Side-chain recognition between a minibinder and BH1768

The target is the UPF0398 protein BH1768 from Bacillales, or possibly one domain of it.

Target sequence: MKVITLTGYKAHELGIFSHNHRGITYIKKAFEQQILALIEEGVEWFLISGQLGVELWAAEVVIKLKQTHPHIQLAVLTPFLEQESQWQEASRKKYHDILEAADFVDSITKRPYEGPAQLRLKNEYLVQKSDGLLVLYDEDKPGSPSYYLEVAKKRQQQEPYDIRLITPHDLEWIAQEDEMNDSVDIDNL

The starting design is an 85-residue minibinder: MRVITSERDLEEEQDMILDAINEILRDGMPDGAERLRAILAPAIERSLGSPEFRAIILRVLREHGPPGAYERAQRAYARALARRR

Computed backbone of the complex, before any changes:
Amino acid sequence: MKVITLTGYKAHELGIFSHNHRGITYIKKAFEQQILALIEEGVEWFLISGQLGVELWAAEVVIKLKQTHPHIQLAVLTPFLEQESQWQEASRKKYHDILEAADFVDSITKRPYEGPAQLRLKNEYLVQKSDGLLVLYDEDKPGSPSYYLEVAKKRQQQEPYDIRLITPHDLEWIAQEDEMNDSVDIDNL
Amino acid sequence: MRVITSERDLEEEQDMILDAINEILRDGMPDGAERLRAILAPAIERSLGSPEFRAIILRVLREHGPPGAYERAQRAYARALARRR
Repeated sequence: MKVITLTGYKAHELGIFSHNHRGITYIKKAFEQQILALIEEGVEWFLISGQLGVELWAAEVVIKLKQTHPHIQLAVLTPFLEQESQWQEASRKKYHDILEAADFVDSITKRPYEGPAQLRLKNEYLVQKSDGLLVLYDEDKPGSPSYYLEVAKKRQQQEPYDIRLITPHDLEWIAQEDEMNDSVDIDNL
Repeated sequence: MRVITSERDLEEEQDMILDAINEILRDGMPDGAERLRAILAPAIERSLGSPEFRAIILRVLREHGPPGAYERAQRAYARALARRR
């Protein structure tokens, strides 16, 4: 297993409307734990499509971990040209910073946005080009990750493909540990 | 010296709401109308005190929204503004 696609909900699907939201910290901790385990299993490439939300936060974790694991690589495979063109400046800047740090950047379709078929093709391509999927997803709250999972499950019917879930329950455990550590110091006068 | 954090937080929130609305409208996924409705309620509430942001949301819906979205948003704004009076 050499190549893993990283994905999950878009920021708005999580109700996250701030770049400083504590949920982002918890999501990145959860992805860091799983990415480190995948590195120990021999994973060398991490793929994203560059969509706003979990994918970009997970990419930031990969970029950070390259400092201690210089052999790992990040690829950004976008569904179409100029996918960031309508985003506000802060989102475009974060995206461009990730592209500059990535080891490979390319567009799956060599055209600007033309329709949802390009998004479906992107999901298929990222599953086809990887050995597994690490995804933030709750099966009880369908959203954008369900499209990746539909493709990944079809591939599993024909050949080995690894699907690893990070759930909101996993994030709740991380948040509880963080809150307990912080509250102890406040009460000591 | 730091600017008032609530002002910066509001501007950042507005930008992220716009990014989400624009992506939902561009993506054209089967559940796009449901996703649009889910984000418009908080967008409307957060723009009642900002005529500029309200105008931006309404323009995006007029130019790129599905049929009826602009008119529904106008009615929702009118209803929400009337409740403040």

The site spans helices and loops of the target. Lys10 and Arg120 supply positive charge, His12, Phe17 and His19 offer rings to pack against, and Trp87, Gln88 and Ser91 combine packing surface with hydrogen-bonding groups. The binder meets them mainly with its first helix, helped by the following loop and second helix. All structures and binding outcomes described here are computed, not measured.

The first mutant, Leu18→Ala/Ala20→Ile, alters binder residues that rest against the target's Gln88 and His12, respectively. Predicted binding deteriorates sharply versus the running best, here the starting design. No reliable pose emerges. Branched isoleucine may crowd His12, or shortening the leucine may remove useful packing, but the two effects cannot be separated.

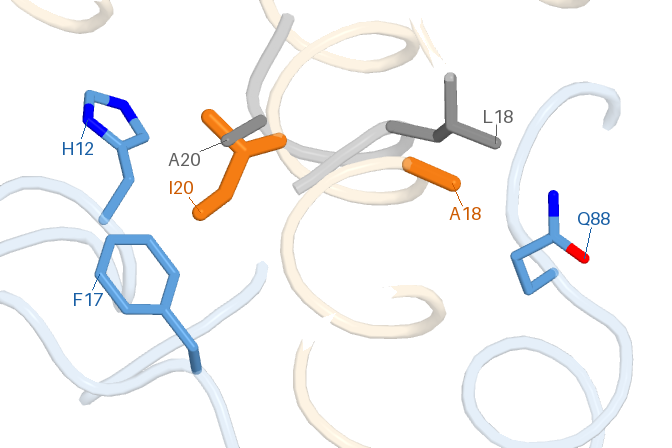
Leu18→Ala/Ala20→Ile, with old side chains in gray, new ones in orange, and target residues His12, Phe17 and Gln88 in blue. Dashes in these pictures mark polar contacts in a single prediction; a bond that most other predictions lack is treated as absent in the text.

Asp31→Leu replaces a loop residue that hydrogen bonds to the target's Tyr147. Under this edit, the modelled affinity hardly moves, and aspartate is retained. Leucine finds no lasting partner, and some packing elsewhere lapses, including that of binder Met29 against Tyr147. The hydrogen bond appears dispensable.

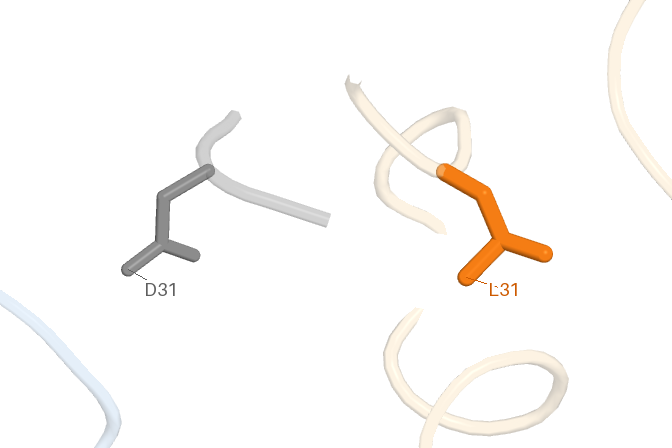
Asp31→Leu, with the old binder overlaid on the new pose and no target residue near enough to draw.

Glu12→Asp/Leu18→Arg changes the leucine beside target Gln88 and a glutamate that lies against target Ser18 and His19, hydrogen bonding to the latter's backbone. With both edits in place, the binder is predicted to underperform the running best by a wide margin. Its placement becomes uncertain. Aspartate may be too short to reach His19, although arginine could also be responsible.

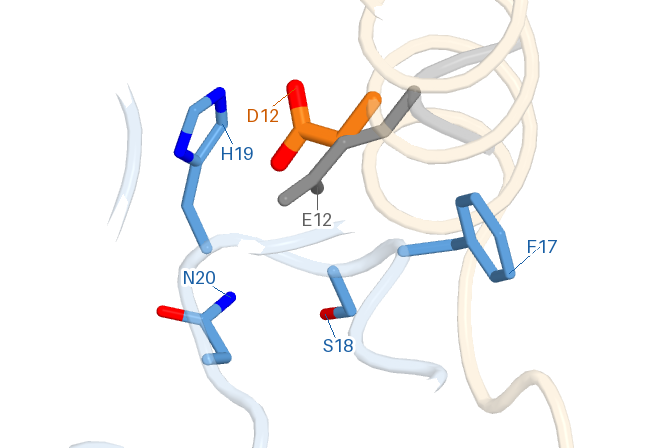
Glu12→Asp beside target Phe17, Ser18, His19 and Asn20.

Asp15→Lys reverses the charge of another residue touching target Gln88. Computed binding deteriorates versus the running best. The binder adopts a different pose, in which lysine has no persistent contact. A long, positive side chain may be a poor substitute for the compact aspartate against Gln88.

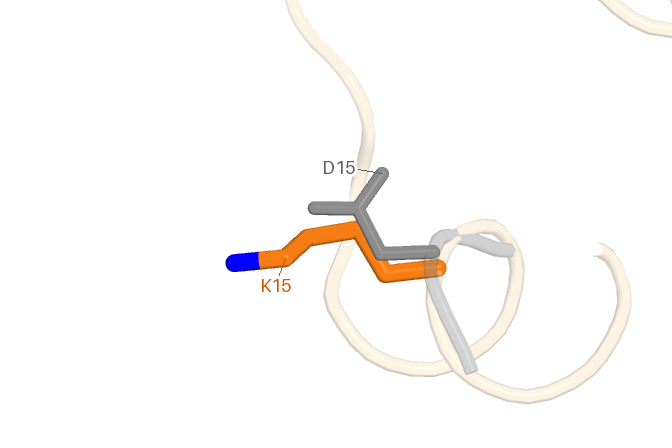
Asp15→Lys, with the old binder superimposed on the new pose and no target residue within drawing range.

Asp19→Leu/Asp31→Met removes two carboxylates. Binder Asp19 nestles against target Leu52, Trp87 and Gln88, hydrogen bonding to the Gln88 backbone and to Ser91, while Asp31 bonds to target Tyr147. Under these edits, predicted affinity falls steeply, and no dependable complex is found. Since position 31 tolerates leucine, suspicion falls on position 19, where a hydrocarbon side chain cannot accept hydrogen bonds.

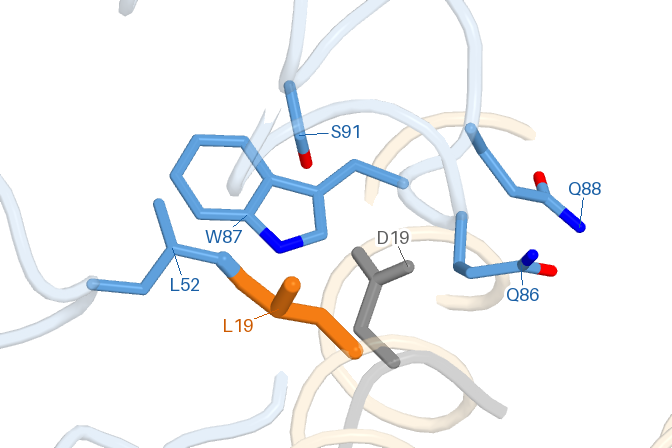
Asp19→Leu among target Leu52, Trp87, Gln88 and Ser91.

In Glu23→Trp/Arg26→Leu, the original glutamate forms a salt bridge with target Lys10, and the arginine lies against target Phe80 and Tyr113 while bonding to the Gln83 backbone. With this pair in place, the binder is expected to fall far short of the running best. It has no convincing pose. Lost polar interactions and the bulk of tryptophan are both plausible causes.

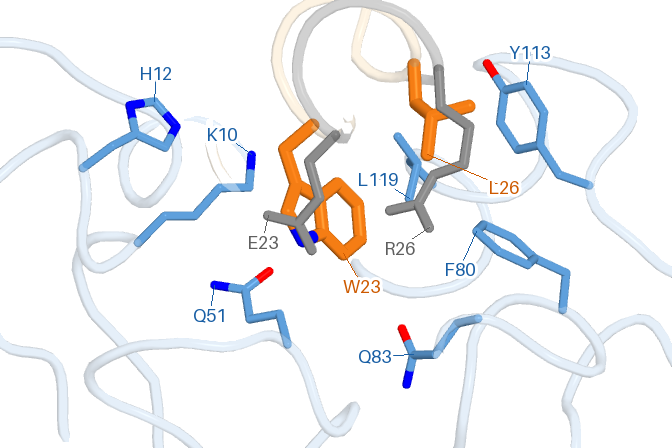
Glu23→Trp/Arg26→Leu with target residues including Lys10, Phe80, Gln83 and Tyr113.

Ile39→Val trims a second-helix residue that touches target Phe17. Predicted binding improves, and this mutant becomes the running best. Valine settles against target His12, binder Pro42 and Arg46 now reach Phe17, and the salt bridge from binder Arg35 to target Glu13 is lost. The smaller side chain may let the second helix sit more snugly.

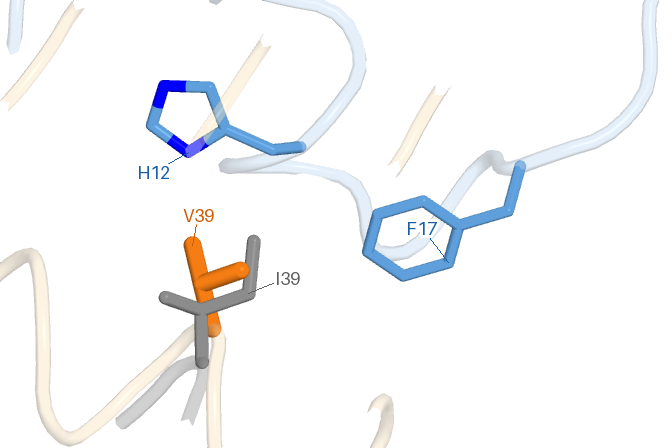
Ile39→Val near target His12 and Phe17.

Glu12→Gln neutralizes the residue that touches target His19 and bonds to its backbone. Under this edit, computed affinity stays about level, so glutamate remains. Glutamine preserves both interactions and adds a hydrogen bond to target Ser18, while binder Arg46 leaves target Phe17. Reach seems to matter more than charge here.

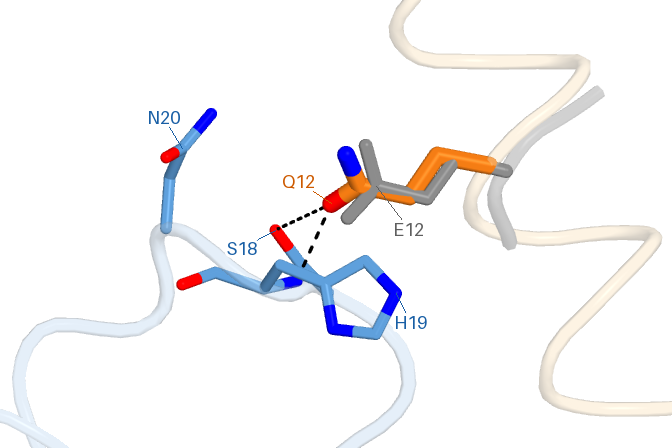
Glu12→Gln beside target Ser18, His19 and Asn20.

Glu13→Arg/Asp27→Thr replaces a glutamate resting on target Phe17 and an aspartate that pairs with target Lys10, touches Leu119 and bonds through its own backbone to Tyr113. With these edits in place, the modelled binder greatly underperforms the running best. Arginine only grazes Phe17, and threonine keeps just the Leu119 contact. Losing an acid beside a basic patch is a likely cost, though neither edit is tested alone.

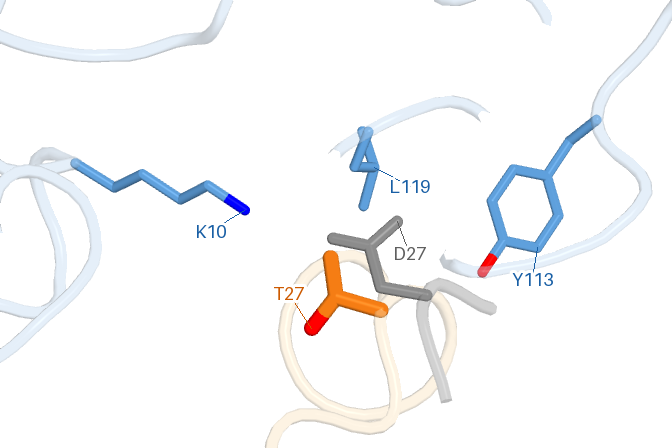
Asp27→Thr near target Lys10, Tyr113 and Leu119.

Val3→Arg/Glu23→Asp changes a valine with no regular target contact and shortens the acid paired with target Lys10. Predicted binding improves over the running best, and both edits are carried forward. Asp23 keeps the salt bridge and adds packing and a hydrogen bond with target His12, while the backbone of binder Asp27 switches from target Tyr113 to Arg120. Arg3 finds no partner, so the shorter acid is the likelier contributor, although its effect is not isolated.

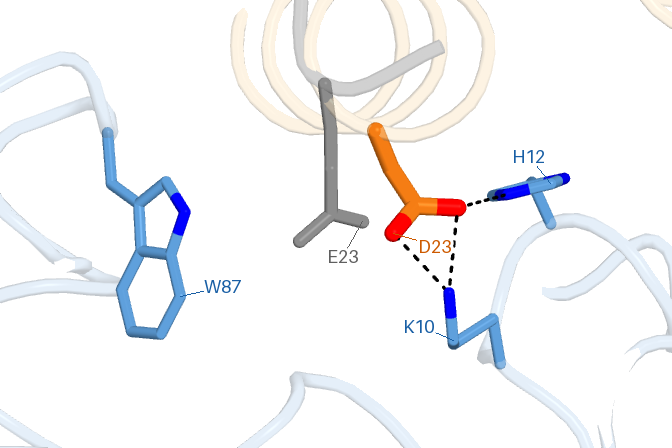
Glu23→Asp with target Lys10, His12 and Trp87.

Met16→Asp/Asp27→Glu alters a methionine lying across target Phe17, Ser18 and His19, and an aspartate that now touches target Leu119 and pairs with Arg120. Under these edits, expected affinity moves upward, giving a new running best. Asp16 stays against Phe17 and hydrogen bonds to His19, while the longer Glu27 forms salt bridges with both Lys10 and Arg120 of the target. Either added polar interaction could account for the gain.

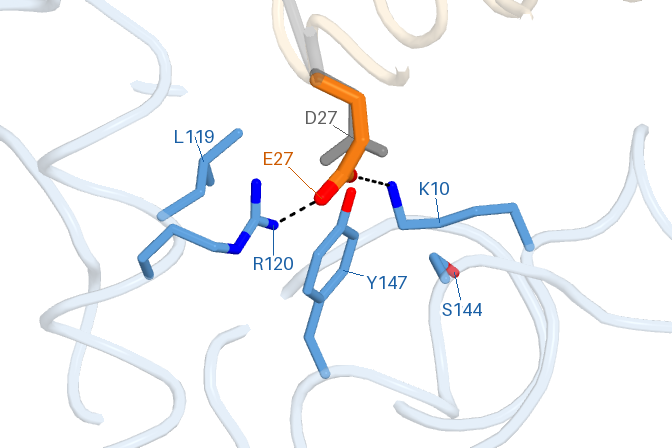
Asp27→Glu among target Lys10, Leu119, Arg120, Ser144 and Tyr147.

Asp16→Met/Met29→Asp restores methionine at the position bonded to target His19 and replaces a loop residue lying on target Gly143 and Tyr147. With both in place, the binder is predicted to underperform the running best. Met16 regains its earlier packing without the hydrogen bond, and Asp29 touches and bonds to Tyr147 but leaves Gly143. Hydrogen bonds from binder Glu27 to target Arg120 and from binder Arg35 to target Pro142 also disappear, so the cost may be spread over several positions.

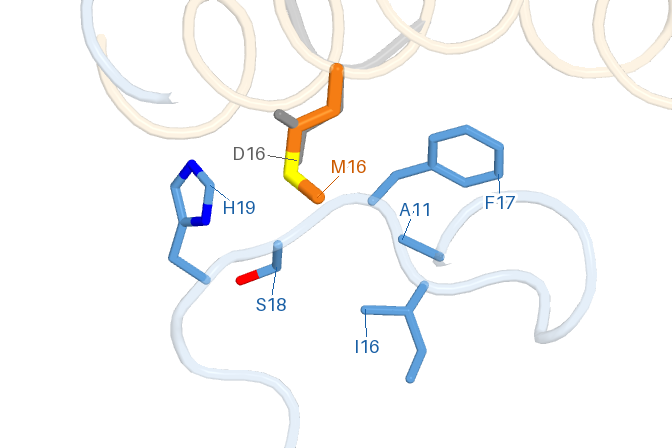
Asp16→Met with target residues including Phe17, Ser18 and His19.

Arg3→Val/Glu12→Asp reverts a residue outside the interface and shortens the glutamate at target Ser18 and His19. Modelled binding deteriorates severely versus the running best. Asp12 merely brushes target Phe17, and binder Asp23 exchanges its hold on target Lys10 and His12 for a hydrogen bond to Trp87. Both mutants containing Asp12 fare poorly, which suggests that length matters, though each carries a second edit.

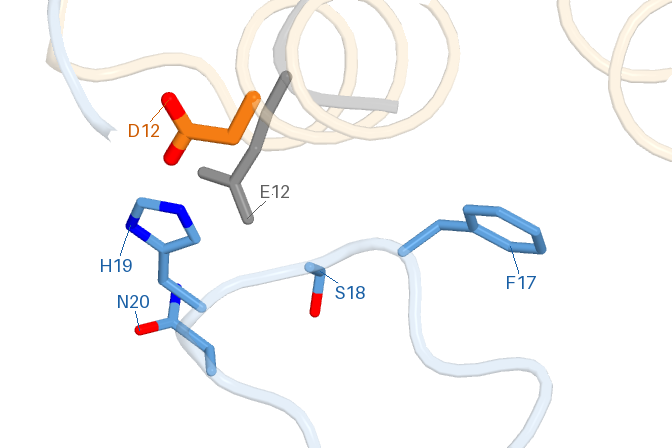
Glu12→Asp near target Phe17, Ser18, His19 and Asn20.

Glu27→Asp/Met29→Glu shortens the acid bridging target Lys10 and Arg120 and puts a charge on the residue covering target Gly143 and Tyr147. Under this pair, predicted affinity drops a long way, with no trustworthy pose. Earlier designs accommodate Asp27, so Glu29 may be the greater burden, but the edits could also act together.

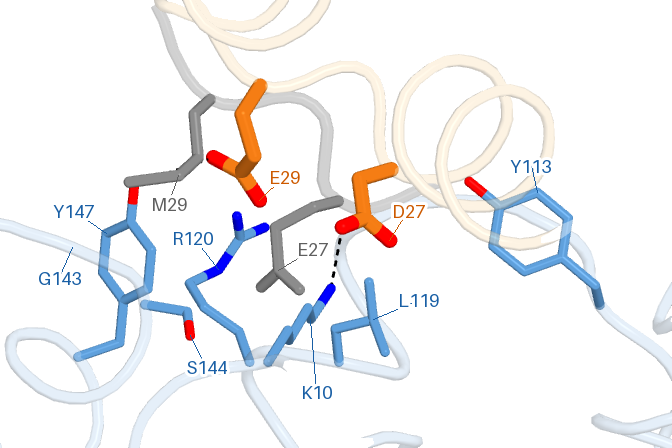
Glu27→Asp/Met29→Glu with target residues including Lys10, Arg120, Gly143 and Tyr147.

Glu27→Phe exchanges the same bridging acid for an aromatic ring. With phenylalanine in place, the binder is computed to trail far behind the running best. It cannot be placed with confidence, probably because the bulky, neutral ring offers no salt bridge to target Lys10 or Arg120.

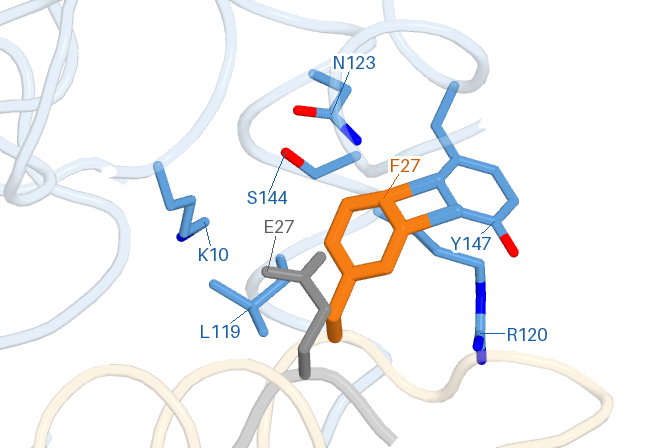
Glu27→Phe with target residues including Lys10, Leu119 and Arg120.

Asp19→Asn puts an amide in place of the carboxylate bonded to the target's Gln88 backbone and Ser91. Predicted binding deteriorates greatly versus the running best, and no reliable pose remains. Because size scarcely changes, the site appears to need the charge or the paired acceptor oxygens of aspartate, which also fits the result with leucine.

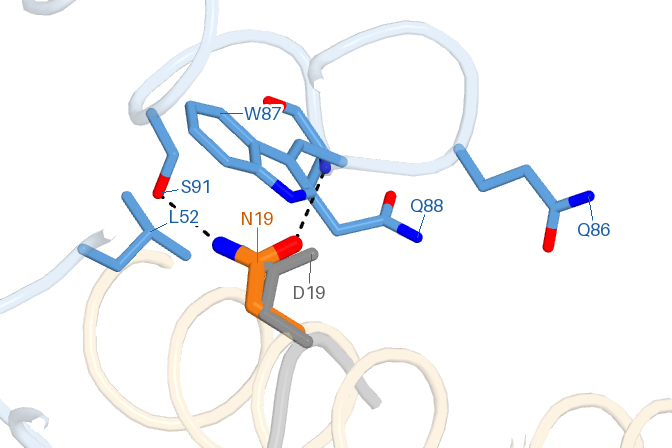
Asp19→Asn among target Leu52, Trp87, Gln88 and Ser91.

The best design overall carries Val3→Arg/Met16→Asp/Glu23→Asp/Asp27→Glu/Ile39→Val. It has a confidently modelled interface and is predicted to bind far better than the start.

Final sequence: MRRITSERDLEEEQDDILDAINDILREGMPDGAERLRAVLAPAIERSLGSPEFRAIILRVLREHGPPGAYERAQRAYARALARRR

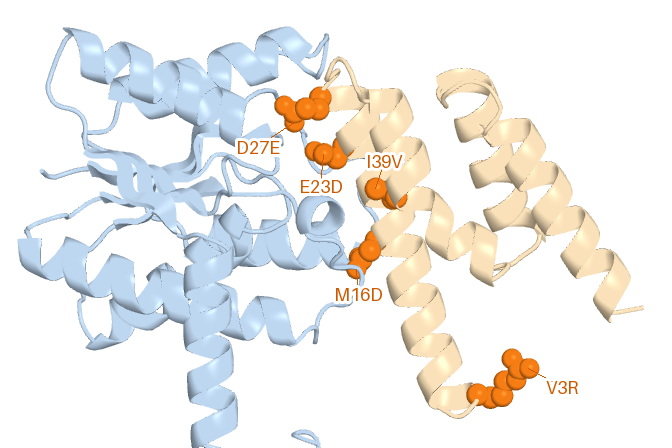
The final complex, with the target in pale blue, the binder in pale orange and side chains that differ from the start as orange spheres.

Against this target, the predictions favor a first helix bearing acids of well-matched length. The clearest preferences are for binder Asp19 at target Gln88 and Ser91, and an acid at position 27, best seen as glutamate between target Lys10 and Arg120. Paired edits also support binder Asp23 at target Lys10 and His12, and Asp16 at target His19. Position 12 accepts glutamate or glutamine, valine is preferred to isoleucine at 39, and position 31 tolerates leucine.

The predictions disfavor asparagine at binder position 19, phenylalanine at 27 and lysine at 15. On the less direct evidence of paired edits, they also argue against shortening residue 12, replacing Met29 with an acid, or disturbing the packing of Leu18, Ala20 and Arg26.